Mutational analysis of a nanobody directed against a Sphingomonas Rap1a domain protein

The nanobody covered a surface of helices and loops on a Rap1a immunity protein domain-containing protein from an unclassified Sphingomonas. This surface combined an exposed hydrophobic patch, a partly basic helical face and a loop with accessible backbone. All structures and binding effects described here were computed, and none was measured.

Target sequence: MSVGTFLTRADALKAQGIGAMLSPEFAALRDEAKAATRQLRAEDEARRAAGKRPIACVPEGSSVGIMKMLDGLNALSPAEKKQPLKDGYARVLAKRYPCG

Starting nanobody: QVQLQESGGGLVQAGGSLRLSCAASGRIDNIYLMGWFRKAPGKEREFVAAIDYSDGKIYYADSVKGRFAFSRDNAKNTVYLQMNSLKPEDTAVYYCVAIREEPNGIKVFTLEVYWGQGTQVTVSS

This is the structural model for those sequences.
């Protein structure tokens, strides 16, 4: 799922109100987000095992919440929004917590 | 992990009242929503009432507006559902639900959903 598609579906779900928060569409979007974060974690672990630069340099005690991540994804360029959701997450983290 | 303990269900005559309680324990930081859903035999789970923890706004299903009142006690990490003017159609297992923002290993959060075990409400005619 691309960043753009994810954002469009998330906006449509939010417009349905709080009663939709446990709907099948909510579950689908949550699963897409969890898959993206799992893929990103696996990639980051592989880079570290290979001695490569990490995806981002998040300070101890820092993290990105769901609302901050949605804001970051919305601020991505049109070209970046065509990328898979995992790559969008990586871009938001790298912009927010650069390594160098 | 969030543990949810419901209480207050039972048998009541139509027109009567019951008060449900749900106490949350465990990892109760970063809760975004707490609420109540119900399941009657042969029906899917149905939204009843919830509070959005970000702004304190309370929401009700149309079928219960004016009859049910949602409240919370932040000091006890407990939410309540005061159910008045009960009808046979309100007969269901009532479930407490919490949605919590939870971290993963790359410092990114996702949503997790926690359900209580349910409490039976039976309204006789």
């Amino acid at each position: 799922m691309s960043v753009g598609t994810f954002l469009t579906r998330a906006d449509a779900l939010k417009a349905q109100g709080i009663g939709a928060m446990l709907s099948p569409e909510f579950a689908a979007l949550r699963d897409e987000a969890k898959a993206a974060t799992r893929q990103l974690r696996a990639e980051d672990e592989a880079r570290r095992a290979a001695g490569k630069r990490p995806i981002a340099c998040v300070p101890e005690g820092s993290s990105v919440g769901i609302m901050k991540m949605l804001d970051g994804l919305n601020a991505l360029s049109p070209a970046e929004k065509k990328q898979p959701l995992k790559d969008g997450y990586a871009r938001v983290l790298a912009k927010r917590y650069p390594c160098g | 992990q969030v543990q949810l303990q419901e209480s207050g269900g039972g048998l009541v005559q139509a027109g009567g009242s019951l008060r449900l309680s749900c106490a949350a324990s465990g990892r109760i930081d970063n809760i975004y929503l707490m609420g109540w859903f119900r399941k009657a035999p042969g029906k899917e789970r149905e939204f009843v009432a919830a509070i959005d923890y970000s702004d304190g706004k309370i929401y009700y299903a149309d079928s219960v507006k004016g009859r049910f009142a949602f409240s919370r006690d932040n000091a006890k990490n407990t939410v309540y559902l005061q159910m008045n003017s009960l009808k046979p159609e309100d007969t269901a297992v009532y479930y407490c639900v919490a949605i919590r923002e939870e971290p993963n290993g790359i410092k990114v959060f996702t949503l997790e959903v926690y359900w209580g075990q349910g409490t039976q409400v039976t309204v006789s005619s």

Residues were numbered sequentially along each chain, without an antibody scheme. In the starting model, the binder's CDR3 lay against the target's helical face and paired with the backbone of target V64, while framework and CDR residues covered target I18, G19 and L22. Each mutant was compared with its parent, the best design up to that point.

1. Against the target, the Y32->F, N104->T mutant was predicted to perform better than the starting design. In CDR3, N104 had hydrogen-bonded to target T37, whereas threonine packed against it. In CDR1, Y32 had made no stable contact, and phenylalanine only grazed target M21. Both mutations reduced polarity, which may have suited these surfaces, but their effects could not be separated. This mutant became the parent.

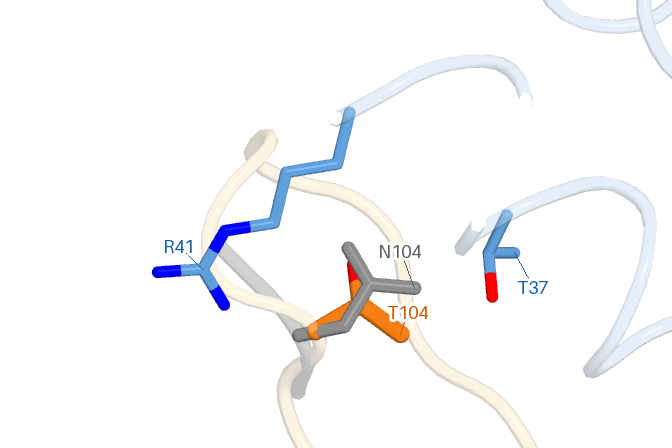
N104->T beside target T37 and R41, with the old side chain gray, the new one orange and target residues blue. These views use one predicted model apiece and draw its polar contacts as dashes; the text counts only contacts that most of the models share.

2. Introducing K107->F and L111->M into CDR3 greatly decreased predicted affinity. K107 had lain against target V58 and S63 and paired with the V64 backbone, while L111 had covered target F26 and I66. The mutant could not be placed reliably on the target, so its contacts offered no explanation. The parent was kept.

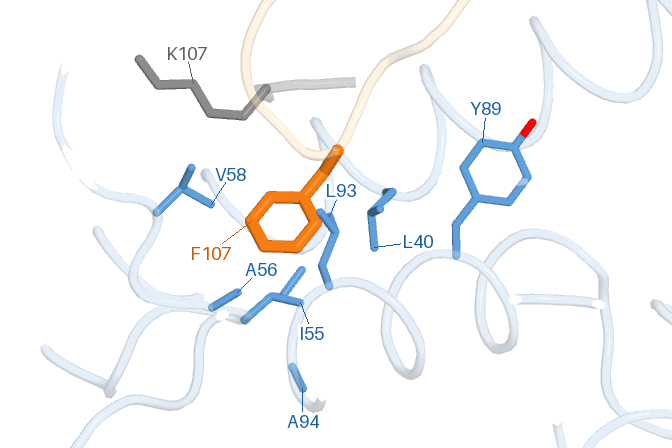
K107->F overlaid on the parent's pose, near target L40, V58, Y89 and L93.

3. For L33->V with E112->D, the prediction was reduced binding. Valine in CDR1 still touched target I18, as leucine had. In CDR3, E112 had formed salt bridges with target R30 and K34, but aspartate retained only the one to K34. Shorter reach at either position may have been responsible, and neither mutation was retained.

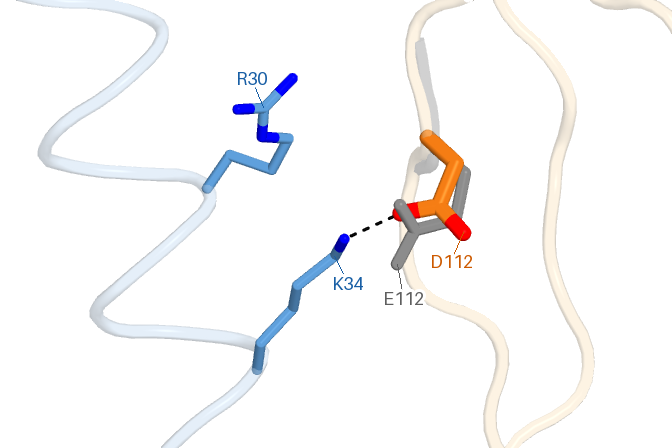
E112->D with target R30 and K34.

4. The I99->F, V113->T mutant was predicted to perform on par with the parent. Within CDR3, phenylalanine added target F26 to the M21 contact made by I99. Threonine exchanged valine's packing on target L22 and F26 for a hydrogen bond to R30. Gains and losses may have cancelled, and the parent stood.

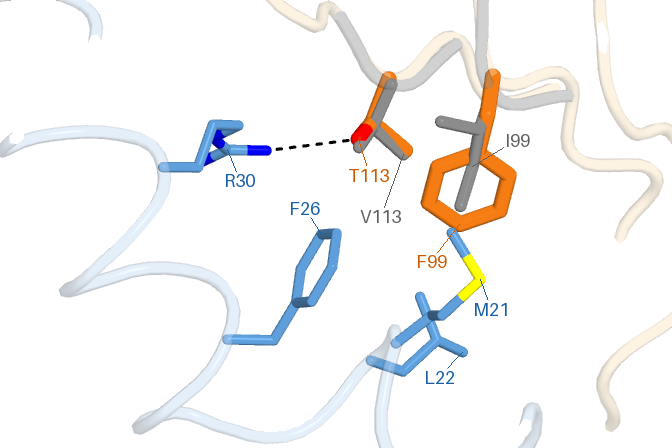
I99->F and V113->T among target M21, L22, F26 and R30.

5. Introducing I99->A and L111->I left predicted affinity essentially unchanged. Alanine gave up the contact with target M21, while isoleucine preserved leucine's contacts with target F26 and I66 and added R30. Since both large and small residues had been tolerated there, binder position 99 appeared to contribute little. The parent was unchanged.

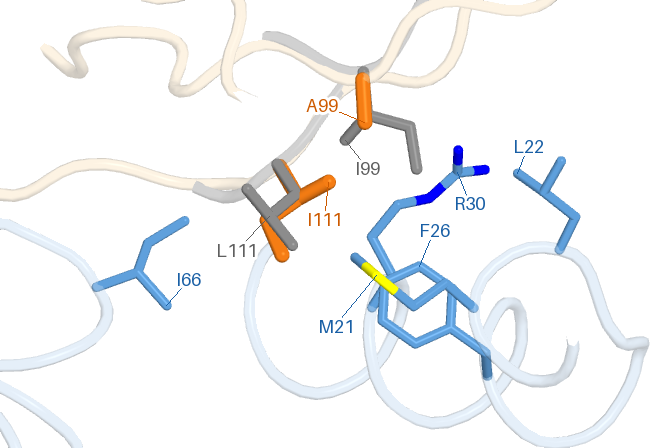
L111->I and I99->A near target M21, F26, R30 and I66.

6. For T104->N with V113->W, the prediction was sharply reduced binding. Asparagine again hydrogen-bonded to target T37 in place of threonine's packing. Tryptophan added target M21 to valine's L22 and F26 contacts, but binder V97, I106 and F109 each lost a contact. The bulky ring may have displaced its neighbours, although the reversion at 104 could also have contributed. Both were discarded.

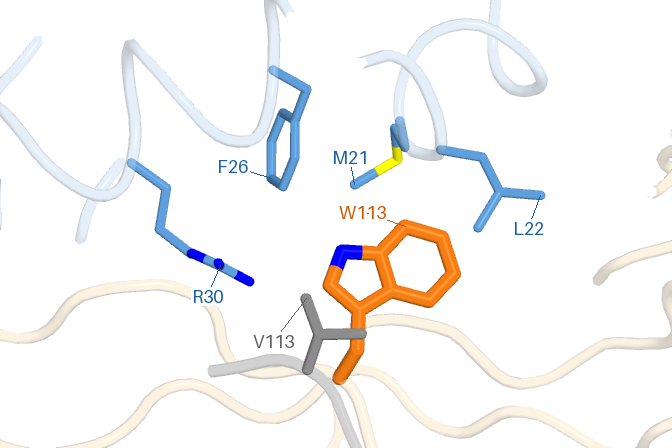
V113->W against target M21, L22, F26 and R30.

7. The L33->V, L111->F mutant was predicted to perform far worse than the parent and was dropped. Valine again kept target I18. Phenylalanine touched target R30 as well as leucine's partners F26 and I66, while binder F109 lost I66. L33->V had accompanied a smaller loss in mutant 3, suggesting that an aromatic ring fitted poorly at 111.

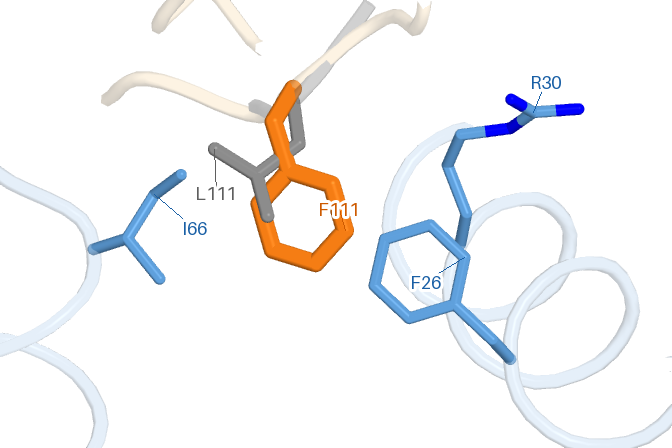
L111->F with target F26, R30 and I66.

8. Introducing M34->S and F109->L increased predicted affinity. Neither residue at CDR1 position 34 contacted the target stably. In CDR3, leucine kept the backbone bond to target V64 and the packing on S63 and G65, but shed phenylalanine's packing on V64 and I66. Binder F32 now reached target M67. A smaller hydrophobe may have seated better on the loop, though an indirect effect of serine remained possible. This mutant became the parent.

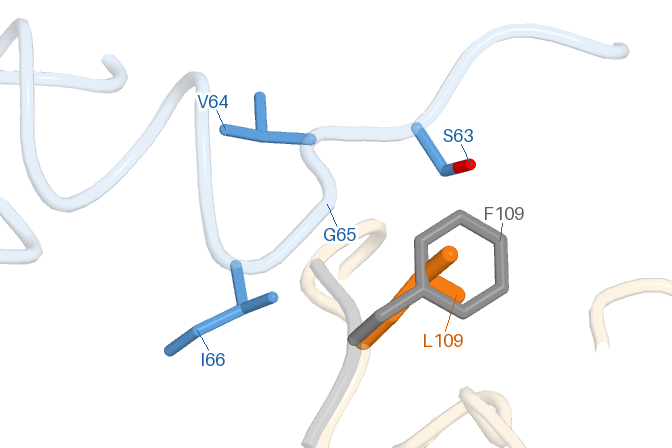
F109->L along target S63, V64, G65 and I66.

9. For K107->W with V108->M, the prediction was a large loss of binding. Tryptophan kept lysine's contacts with target V58 and V64 and added L40, D44 and L93. Methionine occupied valine's pocket of target T37, M69, Y89 and L93. However, binder T104 and I106 both lost target T37, suggesting that the added bulk shifted CDR3. The parent was retained.

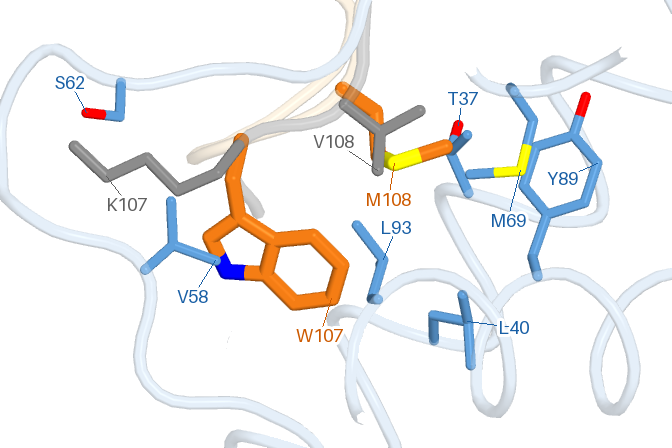
K107->W and V108->M among target T37, L40, V58, M69, Y89 and L93.

10. The CDR2 mutant A50->S, S54->A was predicted to perform worse than the parent and was set aside. Position 50 skimmed target I18 before and after, while alanine lost the contact of S54 with target M67. Binder V97, I99 and V113 all lost target L22, so these small mutations may have altered how the nanobody sat on the hydrophobic patch.

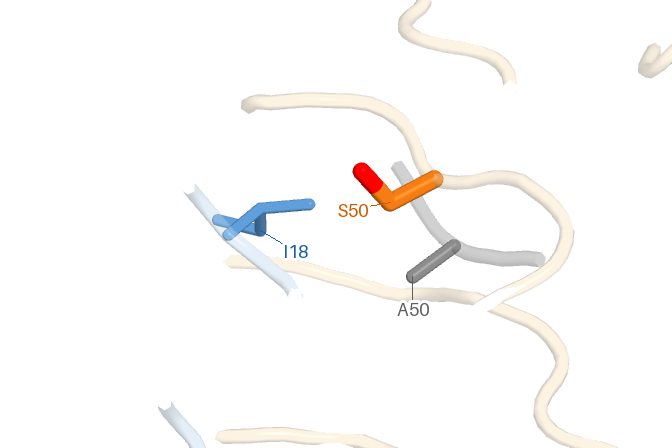
A50->S beside target I18.

11. Introducing Y59->S and T104->D decreased predicted affinity. Serine in CDR2 still touched target I18, but offered much less surface than tyrosine. Aspartate kept threonine's packing on target T37 and added a hydrogen bond, which may not have repaid the cost of desolvating a charge. Binder F32 also lost target M67. Neither mutation was carried forward.

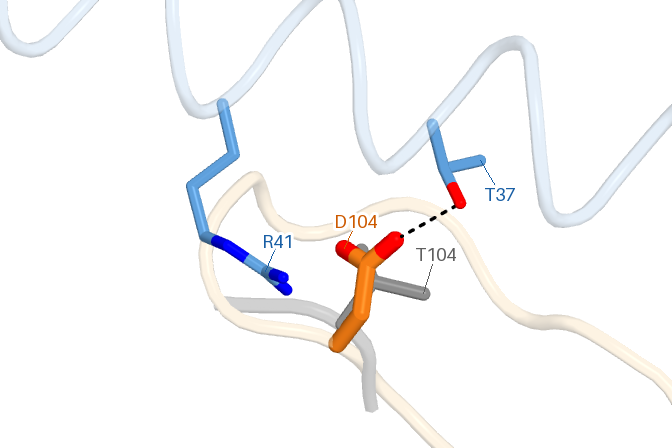
T104->D near target T37 and R41.

12. For D52->L with T110->V, the prediction was enhanced binding. CDR2 position 52 only brushed target I18 in either form. In CDR3, valine kept threonine's contact with target K34 but lost T37. These contacts did not explain the gain, although removing a carboxylate and a hydroxyl may have made the interface easier to desolvate. This mutant became the parent.

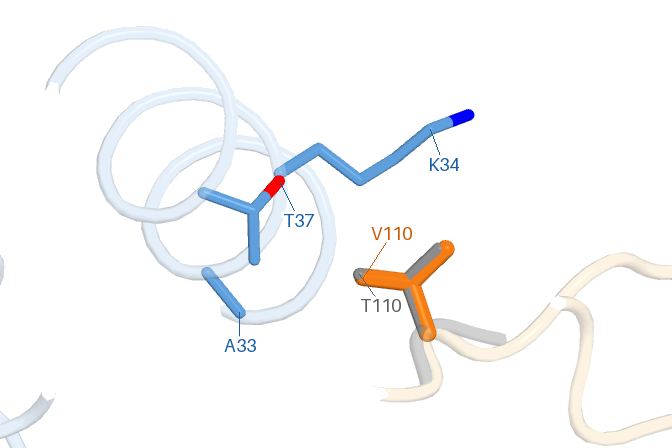
T110->V beside target A33, K34 and T37.

13. The K107->F, L111->W mutant was predicted to perform far worse than the parent. Phenylalanine merely reproduced lysine's contacts with target V58 and V64. Tryptophan kept target F26 and I66, lost R30 and reached M21 and M67, while binder F32 lost M67. Crowding at 111 was plausible, but K107->F had also featured in an earlier large loss. Both were rejected.

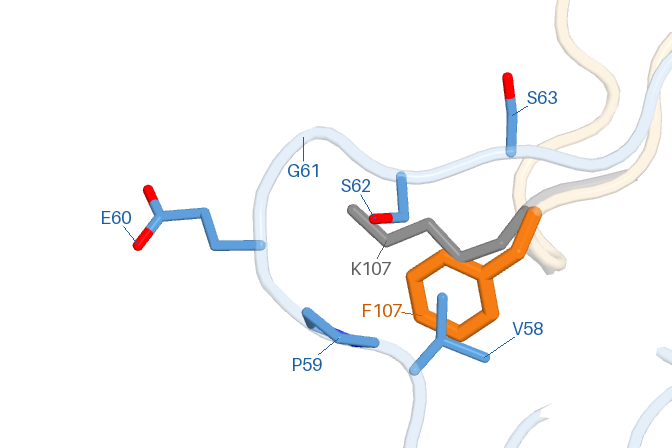
K107->F beside the target loop from V58 to S63.

14. Introducing L33->H and I106->R greatly decreased predicted affinity. Histidine kept leucine's contact with target I18 and added M21. In CDR3, I106 had packed against target T37, L40 and R41, whereas arginine found no stable partner. Lost hydrophobic packing and a positive charge near target R41 were likely causes, although histidine may have shared the cost. The parent stood.

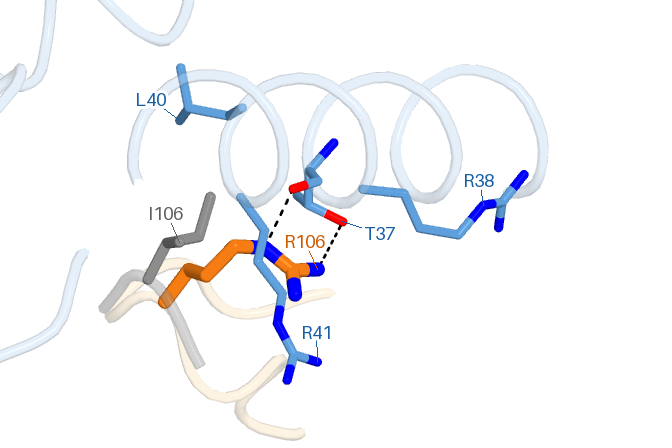
I106->R near target T37, R38, L40 and R41.

15. For I106->Y with K107->N, the prediction was reduced binding. Tyrosine kept target L40 and R41, lost T37, reached L93 and hydrogen-bonded to D44. Asparagine retained lysine's contacts and added a bond to the target S62 backbone. Exposed hydrogen bonds compete with water and may have been worth less than the original fit. The parent was kept.

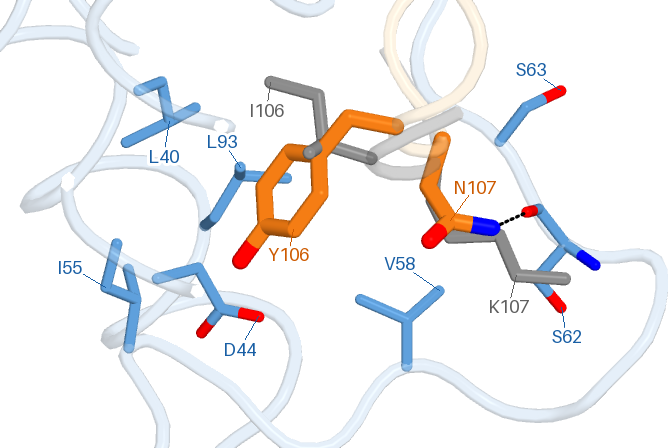
I106->Y and K107->N among target L40, D44, V58, S62 and L93.

16. The Y59->F, L109->K mutant was predicted to perform worse than the parent and was not pursued. Phenylalanine still covered target I18, and lysine preserved leucine's contacts with target S63, V64 and G65. The contacts gave no clear reason for the loss, though a charge may have been unfavorable against this uncharged stretch.

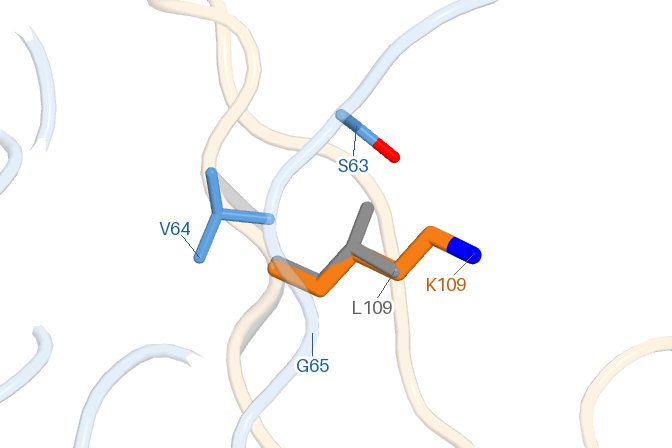
L109->K along target S63, V64 and G65.

17. Introducing K107->F and V113->Q greatly decreased predicted affinity. Phenylalanine again kept lysine's contacts. Glutamine traded valine's packing on target L22 and F26 for a hydrogen bond to the M21 backbone. Threonine had lost the same packing in mutant 4 without a net penalty, so suspicion fell on the recurring aromatic at 107. The parent remained.

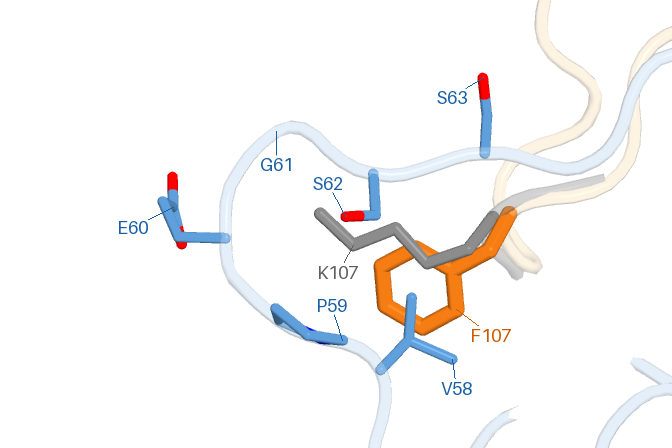
K107->F near target V58, P59, S62 and S63.

18. For L52->D with L109->S, the prediction was weaker binding. Aspartate, like leucine, only grazed target I18. Serine retained target V64 and G65 but exchanged S63 for I66, and binder F32 lost target M67. Both mutations replaced leucine with a polar residue, consistent with a preference for hydrophobicity at one or both sites. Neither was kept.

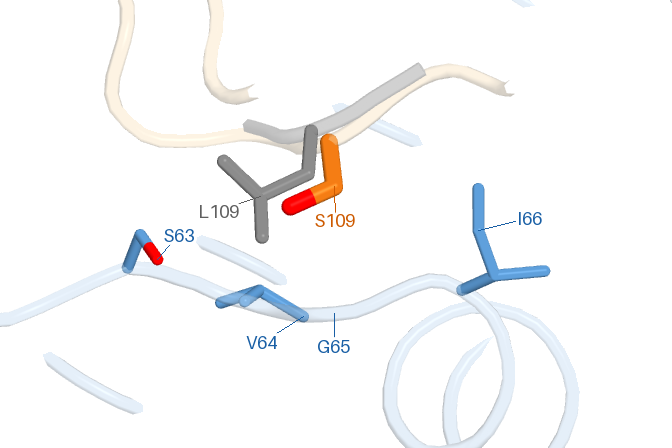
L109->S against target S63, V64, G65 and I66.

19. The T104->N, L109->T mutant was predicted to perform worse than the parent and was discarded. Asparagine replaced packing on target T37 with a hydrogen bond. Threonine kept target V64 and G65, lost S63 and bonded to the I66 backbone, while binder V108 lost target M69. Once more, polar bonds seemed a poor substitute for packing.

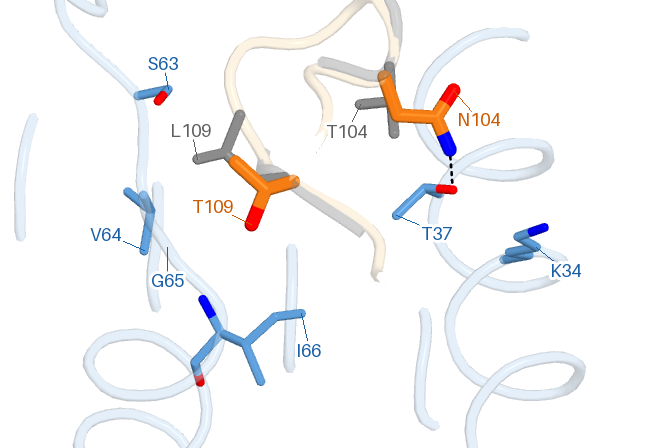
L109->T and T104->N near target T37 and the S63 to I66 stretch.

The best design was mutant 12, carrying Y32->F, M34->S, D52->L, N104->T, F109->L and T110->V. It was predicted to bind far better than the starting nanobody, with a confidently modelled interface.

Final sequence: QVQLQESGGGLVQAGGSLRLSCAASGRIDNIFLSGWFRKAPGKEREFVAAILYSDGKIYYADSVKGRFAFSRDNAKNTVYLQMNSLKPEDTAVYYCVAIREEPTGIKVLVLEVYWGQGTQVTVSS

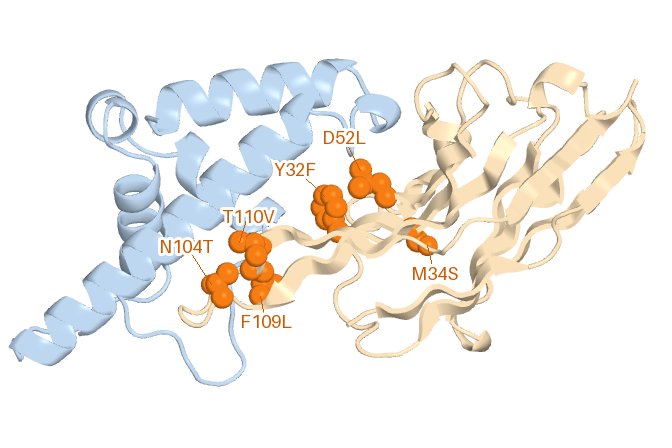
The final complex, with the target pale blue, the binder pale orange and side chains differing from the start as orange spheres.

Because mutations were made in pairs, individual preferences remained inferences. The predictions favored an interface carried by CDR3, with compact, mostly hydrophobic side chains: threonine at 104 on target T37, isoleucine at 106 on L40, valine at 108 in the pocket formed by M69, Y89 and L93, valine at 110 on K34, and leucine or isoleucine at 111 on F26 and I66. Binder K107 and L109 held the backbone pairing with target V64, and E112 supplied a salt bridge to target K34.

Around this core, the favored design covered target I18 with binder L33, F47 and Y59, target L22 with binder F37, V97, V113 and W115, and target M67 with binder F32, while keeping leucine at 52. Position 99 was permissive. The predictions argued against aromatics at 107 and 111, tryptophan at 113, arginine at 106, polar residues at 109, and asparagine or aspartate at 104. Extra bulk or hydrogen bonds generally appeared less valuable than a close, modestly sized hydrophobic fit.